# Reading a nanobody interface, swap by swap

The target is a tetrapyrrole biosynthesis uroporphyrinogen III synthase domain-containing protein from Nostocales, possibly just one domain of it: MIAYLLQFAQSKLVQFLGANTNCPSRQQFAPQPFPHREPIKHLLIGSPKAVTSTIHHLHLLGYANVADWSPLLPTDNPDEVMSILTRQILMQ

The starting binder is a 116-residue nanobody (VHH): QLQLVESGGGLVQAGGSMRLSCAASGTSFIYSMGWHRQAPGKQRELVAKIELGRIELDDSVKGRFTISRDNTKNTVYLQMNSLKVEDTAVYYCAAEVISSGLKLYWGQGTQVTVSS

Computed backbone of the complex, before any changes:
């Protein structure tokens, strides 16, 4: 098995549509008086070519390194794979 | 559909040790397994996670807690040493499973109480 390590890098704030699926609570704090970091997951789902092409394109845009993404992981749809990138974003 | 079965927990004196176990059944591909905890009046927080072999530990438990996973049994273990009163919480097993997306599953929770 190729072990692929997802690292929380010092995040530059990145705007991607993501769902917070790690927390069942919709709890909102009062406005945070201190900065803190929160994880955000990016899921790329599609054909292997589409996923790899997108990863490459995001690298060219300076968003993330190719190696920051997980290996291509099988899904329950045999035509689709998934790759996952997790970053820490600074919240104010 | 995934089921998470937690075991362990209970009452322990400060400075003591405890081991939690969580076994997953019902699927063959689990992206991550780990433990969260929720103390009374506080938000649920990540304690430890294994994600494709990578271990993440909350800073408050580094050096005291160890997480490990037995992939042949789809079971994750949390070894908690040098327990403090502030470790008192309900501990929840969590697992992320790949299907058409990434789905998060929770155990029922087990109480850990650390007395002074």
């Amino acid at each position: 098995m190729i072990a692929y390590l997802l690292q929380f890098a010092q995040s530059k704030l990145v705007q991607f549509l993501g769902a917070n699926t790690n927390c069942p609570s919709r709890q909102q704090f009062a406005p945070q008086p201190f900065p803190h970091r929160e994880p955000i997951k990016h899921l790329l789902i599609g054909s292997p070519k589409a996923v790899t092409s997108t990863i490459h394109h995001l690298h060219l845009l300076g968003y993330a390194n190719v190696a920051d993404w997980s290996p291509l992981l099988p899904t329950d749809n045999p035509d689709e794979v998934m790759s996952i990138l997790t970053r820490q974003i600074l919240m104010q | 559909q995934l089921q998470l079965v937690e075991s362990g927990g209970g009452l322990v004196q400060a400075g003591g040790s405890m081991r939690l176990s969580c076994a997953a059944s019902g699927t063959s591909f689990i992206y991550s397994m780990g433990w969260h905890r929720q103390a009374p009046g506080k938000q649920r927080e990540l304690v430890a996670k294994i994600e494709l072999g990578r271990i993440e530990l909350d800073d408050s438990v580094k050096g005291r807690f160890t997480i490990s996973r037995d992939n042949t049994k789809n079971t994750v273990y949390l070894q908690m040493n040098s327990l403090k009163v502030e470790d008192t919480a309900v501990y929840y097993c969590a697992a992320e499973v790949i299907s058409s997306g990434l789905k998060l599953y929770w155990g029922q929770g087990t109480q850990v109480t650390v007395s002074s």

The site combines target strand residues, including Lys41, Met82 and Ile84, with loop residues from Ser70 to Asp76. The binder meets it mainly through its CDR1 and CDR3 loops, with CDR2 at the edge. Numbering is sequential along each chain and follows no antibody scheme.

All structures and all verdicts on binding are computed rather than measured. Each candidate carries one or more swaps in the binder and is compared with the incumbent, the best design so far, from which it is made.

## 1. L52M

Binder Leu52, in CDR2, grazes target Ser70 and Pro71. How does L52M rate as a change to binding?

Neutral, the prediction suggests, so the starting design remains the incumbent. The pose shifts, and Met52 brushes target Leu73 instead. One flexible, nonpolar side chain can probably stand in for another at so light a contact.

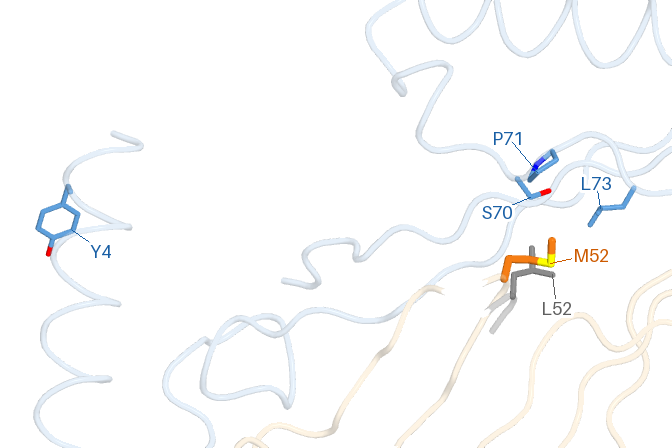
L52M near target Tyr4, Ser70, Pro71 and Leu73, with the old side chain gray, the new one orange and target residues blue. Throughout, dashed lines are the polar contacts of just the one model drawn; the discussion ignores those that don't recur across predictions.

## 2. S28G and L104T

Neither binder Ser28, in CDR1, nor Leu104, in CDR3, has a lasting contact with the target. Would S28G with L104T make a stronger or a weaker candidate?

Stronger, by prediction, and it becomes the incumbent. The pose shifts, yet neither new residue settles against the target, so direct contacts do not explain the gain. An effect on loop shape is possible, and either swap could be responsible.

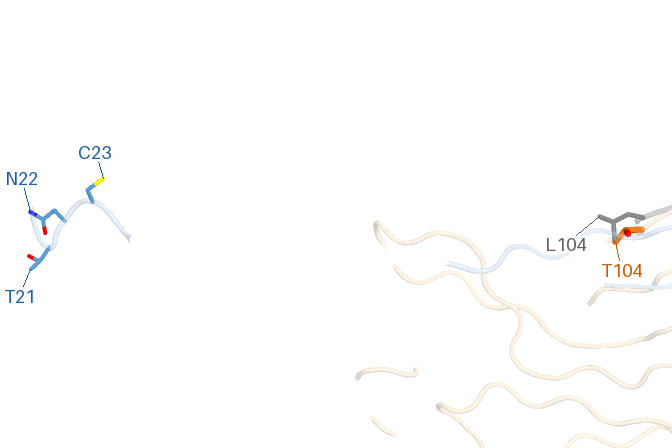
L104T with target Thr21, Asn22 and Cys23.

## 3. Y31V and L52Y

Binder Tyr31, in CDR1, rests against target Leu73 and Ile84, while binder Leu52 now skims Ser70, Pro71 and Leu73. Does Y31V with L52Y make this a weaker binder?

Yes, it is predicted to be far weaker, and no reliable pose emerges. Valine may be too short to cover the hydrophobic patch, and tyrosine too bulky at position 52, but their effects cannot be separated.

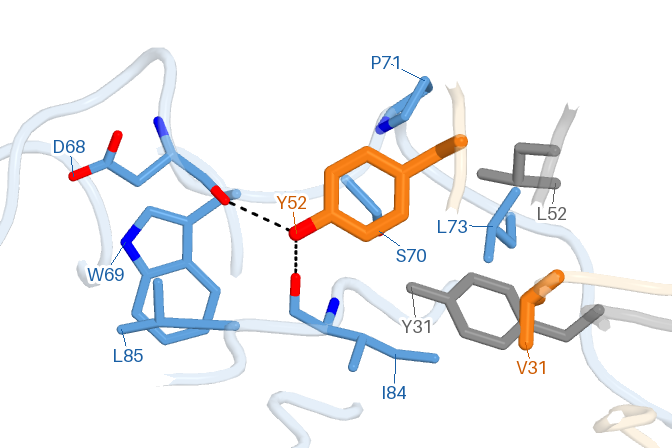
Y31V and L52Y amid target residues including Ser70, Pro71, Leu73 and Ile84.

## 4. L52F

Binder Leu52 lies at the fringe of target Ser70, Pro71 and Leu73. Is the interaction likely to be reinforced by L52F alone?

No, it is expected to be badly undermined, and the binder cannot be placed with confidence. Since methionine is tolerated here, the likely trouble is the broad, rigid ring, which may not fit beside the target loop.

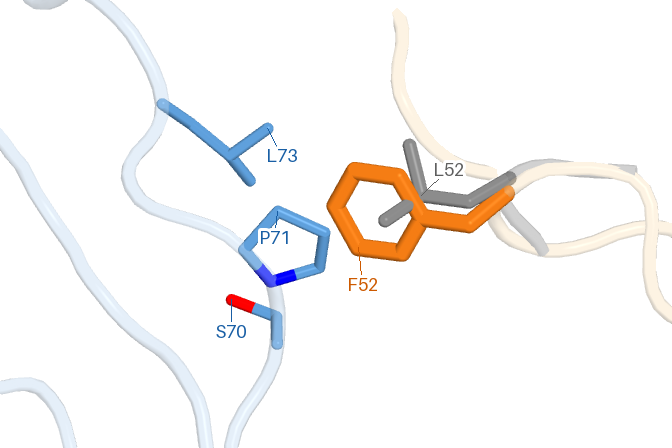
L52F laid onto the incumbent's pose, beside target Ser70, Pro71 and Leu73.

## 5. Y31R and L102I

Binder Tyr31 covers target Leu73 and Ile84, and binder Leu102, in CDR3, leans on Lys41 and Ile84. Could Y31R with L102I weaken the interaction?

Yes, the predicted loss is large, with no dependable bound arrangement. Arginine would bring a charge to a nonpolar patch, while isoleucine branches closer to the backbone than leucine. Either could spoil the packing around target Ile84.

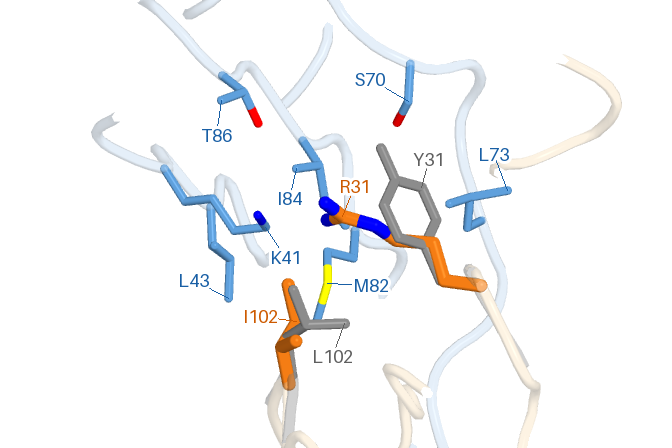
Y31R and L102I laid onto the incumbent's pose, with target residues including Lys41, Leu73 and Ile84.

## 6. L52F and S99T

Binder Leu52 lightly meets target Ser70, Pro71 and Leu73, and the backbone of binder Ser99, in CDR3, hydrogen-bonds to that of target Asp76. How does L52F with S99T rate?

Very harmful, according to the prediction, which settles on no clear pose. L52F already does comparable damage alone, so this shows only that S99T fails to rescue it.

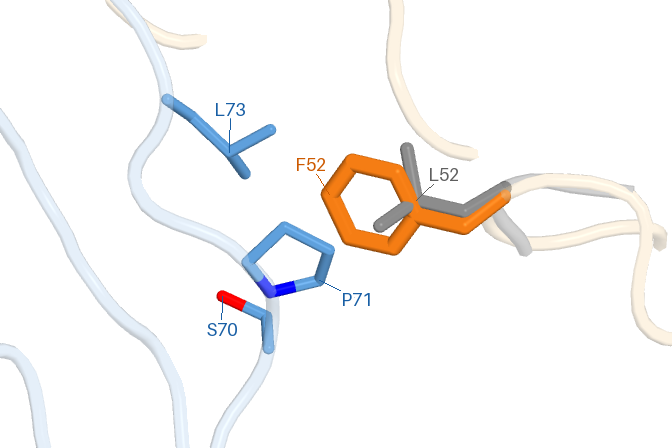
L52F from this pair, laid onto the incumbent's pose near target Ser70, Pro71 and Leu73.

## 7. L52T

Binder Leu52 only just reaches target Ser70, Pro71 and Leu73. Would the L52T variant be a stronger or a weaker candidate?

Weaker, as modelled. The pose moves, and Thr52 keeps no consistent contact. Threonine is shorter and more polar than leucine or methionine, which suggests that even a glancing nonpolar contact helps position the binder.

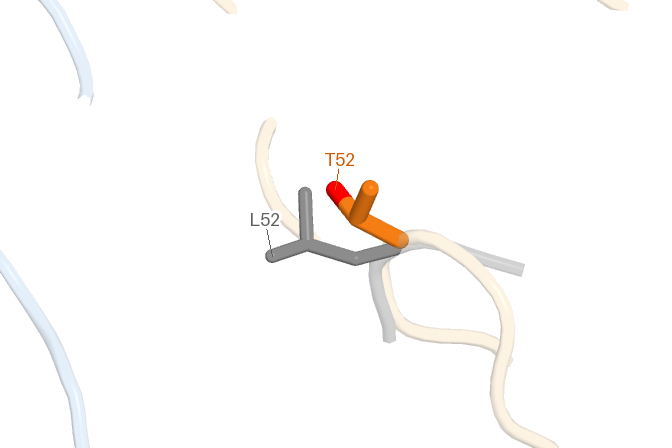
L52T with the incumbent laid onto the new pose and no target residue near enough to draw.

## 8. F29I and S100M

Binder Phe29, in CDR1, lies against target Leu73 and Pro74, and binder Ser100, in CDR3, hydrogen-bonds through its backbone to target Asp76. Does F29I with S100M make the binder weaker?

Yes, much weaker in the prediction, and its placement is uncertain. Isoleucine lacks the flat face that aromatic rings often present to proline, and methionine may crowd the loop near target Asp76. The blame could lie with either.

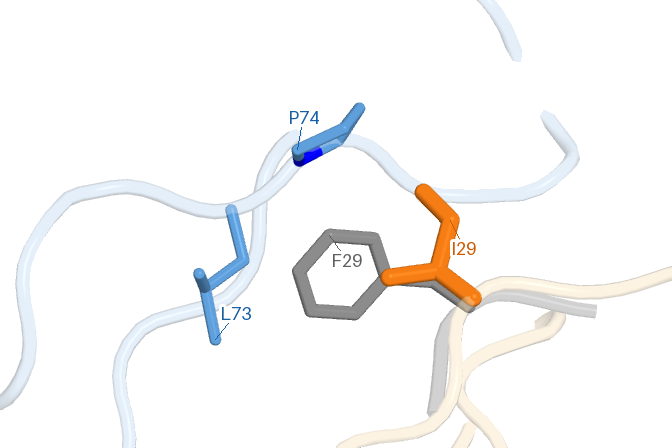
F29I with target Leu73 and Pro74.

## 9. E96K and S100F

Binder Glu96, in CDR3, forms a salt bridge with target Lys41, while the backbone of binder Ser100 bonds to target Asp76. Is the interaction likely to be reinforced by E96K with S100F?

No, the computed interaction is severely undermined, leaving no trustworthy pose. E96K would turn attraction into repulsion where binder Lys49 already sits close to target Lys41. That is a plausible cause, although the bulk of Phe100 may also matter.

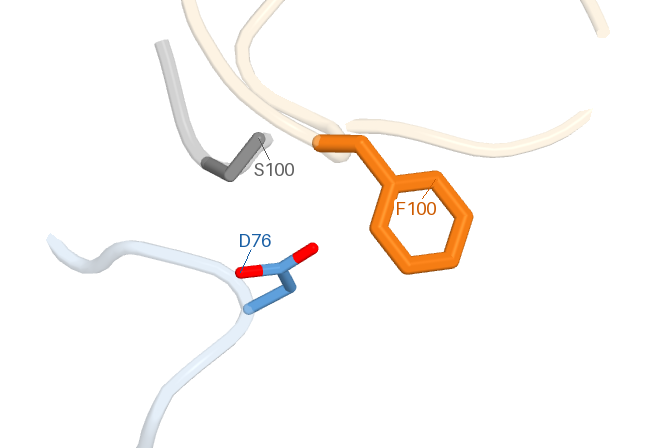
S100F laid onto the incumbent's pose, next to target Asp76.

## 10. L102S

Binder Leu102 nestles against target Lys41 and Ile84. Could L102S weaken the interaction?

Yes, it is expected to weaken it greatly, and no convincing complex forms in the model. Leucine can cover both isoleucine and the hydrocarbon stem of lysine, whereas small, polar serine probably leaves them bare. This lone swap shows that position 102 matters in its own right.

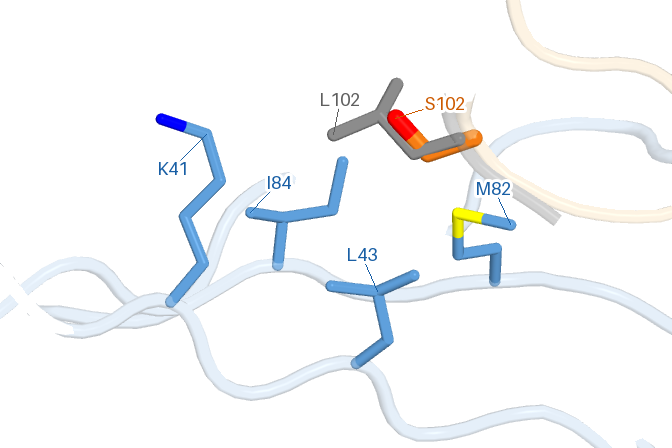
L102S laid onto the incumbent's pose, with target Lys41, Leu43, Met82 and Ile84.

## 11. Y31S and S100H

Binder Tyr31 spans target Leu73 and Ile84, and binder Ser100 makes its backbone hydrogen bond to target Asp76. How does Y31S with S100H rate?

Strongly harmful, by prediction, with the pose unresolved. Losing the ring at position 31 may remove important packing, and histidine may be too large at 100. Both readings fit the earlier candidates, but neither is tested alone.

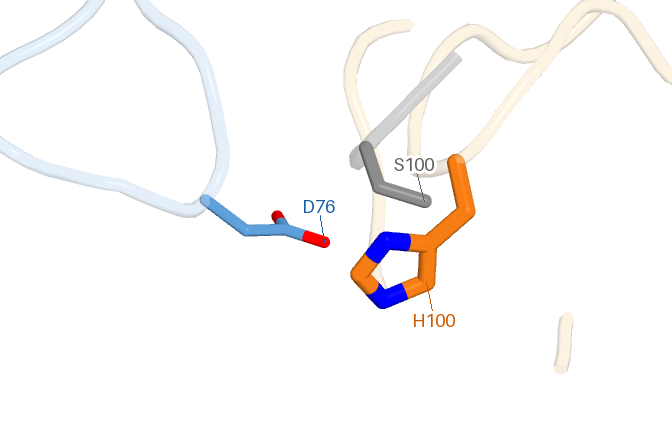
S100H beside target Asp76.

## 12. S99G and L102V

Binder Ser99 pairs backbone to backbone with target Asp76, and binder Leu102 contacts target Lys41 and Ile84. Would S99G with L102V give a stronger or a weaker candidate?

Far weaker, as computed, and without a credible pose. Valine may fall short of the surface that leucine reaches. Glycine can still form a backbone bond, but its flexibility could loosen CDR3.

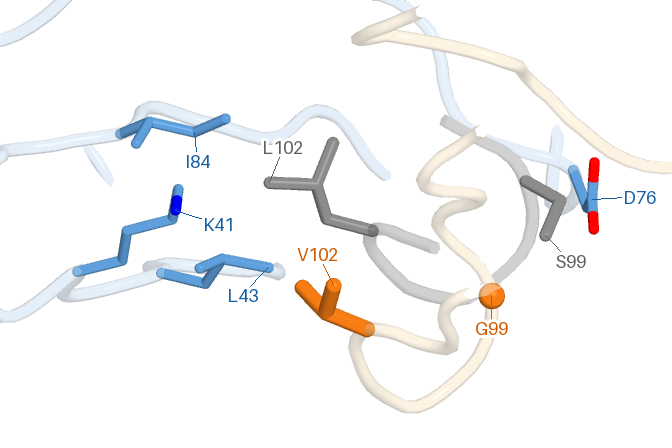
S99G and L102V with target Lys41, Leu43, Asp76 and Ile84.

## 13. I98V and S99E

Binder Ile98, in CDR3, sits among target Leu73, Thr75 and Met82, next to the backbone bond between binder Ser99 and target Asp76. Does I98V with S99E make this a weaker binder?

No, it is predicted to be stronger, and both swaps pass into the new incumbent. Val98 touches the same residues, and Glu99 keeps the backbone bond, which needs no particular side chain. The smaller valine may fit more comfortably, but the unchanged contacts neither explain the gain nor assign it to one swap.

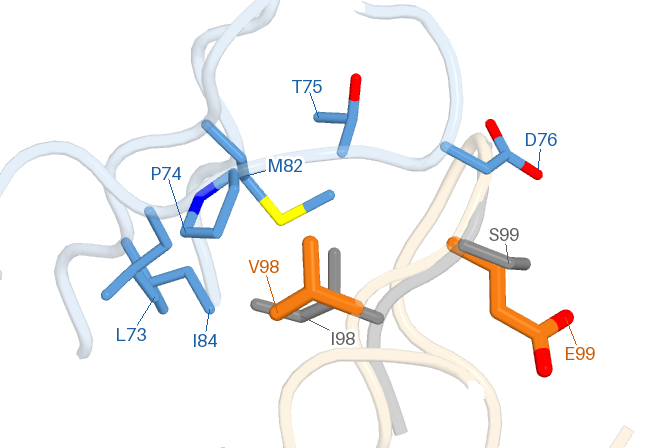
I98V and S99E with target residues including Leu73, Thr75, Asp76 and Met82.

## 14. E96W and G101V

Binder Glu96 pairs its charge with target Lys41, and binder Gly101, in CDR3, makes faint contact with target Met82. Is the interaction likely to be reinforced by E96W with G101V?

No, a steep decline is predicted, with no well-defined pose. Tryptophan cannot form the salt bridge, and valine may deny the loop a shape that glycine allows. Either change, or both, could account for the result.

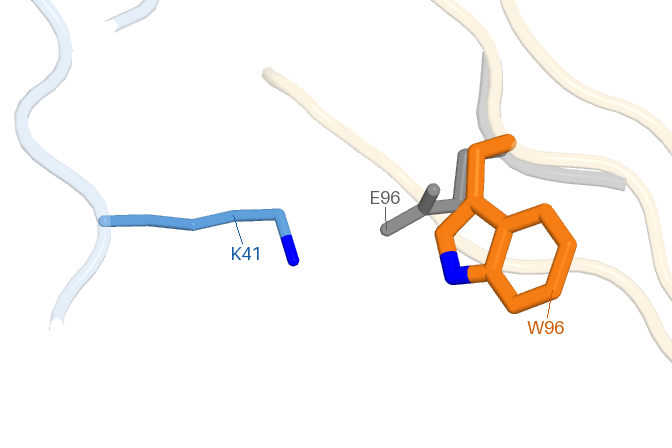
E96W laid onto the incumbent's pose, near target Lys41.

## 15. L102F

Binder Leu102 still presses against target Lys41 and Ile84. Could L102F weaken the interaction?

Yes, modelled binding falls sharply. Phe102 keeps both partners and adds target Leu43, but the pose shifts. Binder Phe29 trades target Pro74 for Ser70 and Ile84, binder Tyr31 trades Leu73 for Thr86, and binder Val98 also loses Leu73. The larger ring appears to gain a local contact at the expense of the wider fit.

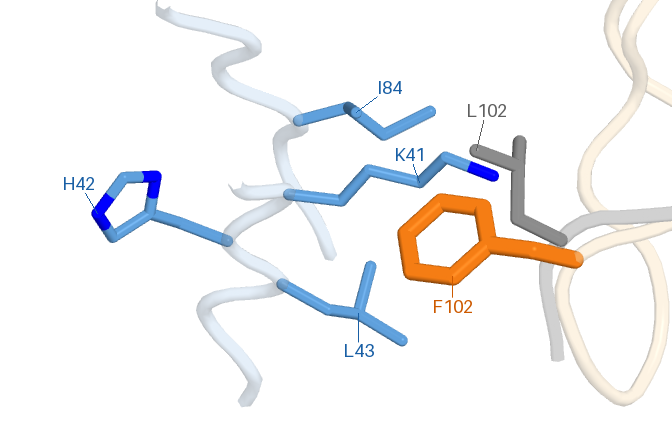
L102F with target Lys41, His42, Leu43 and Ile84, the incumbent laid onto the new pose.

## 16. V98T

Binder Val98 is tucked against target Leu73, Thr75 and Met82. How does V98T rate as a change to binding?

Beneficial, the prediction says, and this candidate becomes the incumbent. Thr98 keeps the packing with target Leu73 and Met82, gives up Thr75 and hydrogen-bonds to the backbone of Pro74. Binder Glu99 loses its backbone bond to target Asp76 and now lies near that residue's like charge. Threonine resembles valine in shape but carries a hydroxyl, and the new bond plausibly outweighs those costs.

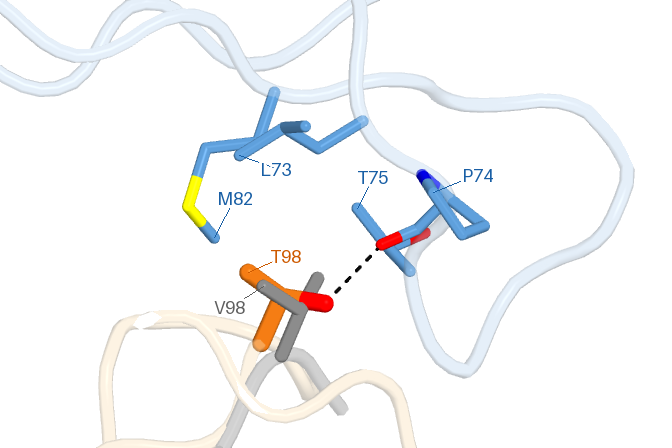
V98T with target Leu73, Pro74, Thr75 and Met82, the previous incumbent laid onto the new pose.

## What this target wants

The best design overall carries S28G, I98T, S99E and L104T: QLQLVESGGGLVQAGGSMRLSCAASGTGFIYSMGWHRQAPGKQRELVAKIELGRIELDDSVKGRFTISRDNTKNTVYLQMNSLKVEDTAVYYCAAEVTESGLKTYWGQGTQVTVSS

Its predicted binding is far better than that of the start, although confidence in the modelled interface is only moderate.

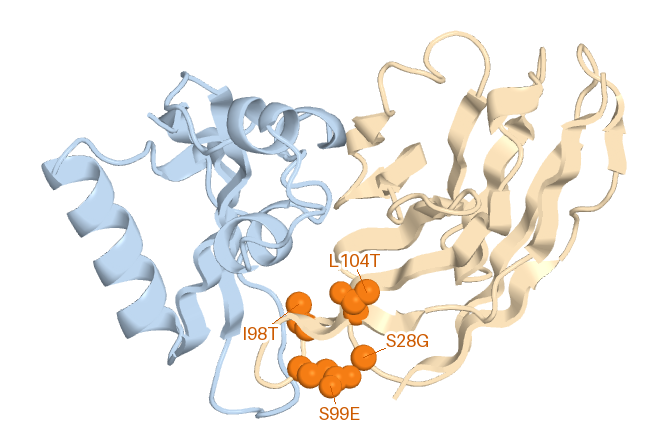
The whole final complex, with the target pale blue, the binder pale orange and side chains that differ from the start as orange spheres.

The predictions favor a binder that covers target Leu73, Pro74 and Ile84 with closely fitting nonpolar surfaces. Leucine at binder position 102 has the clearest support, since serine and phenylalanine each fare much worse. Aromatic Phe29 and Tyr31 also seem worth keeping, though they are replaced only in paired swaps.

Along the target loop, the predictions favor threonine at binder position 98, where it both packs and hydrogen-bonds. Position 99 accepts glutamate alongside a change at 98. Paired swaps argue tentatively for keeping Ser100 and Gly101 small and Glu96 acidic, although the salt bridge to target Lys41 is not among the final design's contacts.

At the rim, binder position 52 does best with leucine or methionine, while Gly28 and Thr104 help as a pair without steady contact. The changes to avoid, on these predictions, are a ring or a short polar side chain at 52 or 102 and, less certainly, extra bulk in the middle of CDR3 or more positive charge facing target Lys41.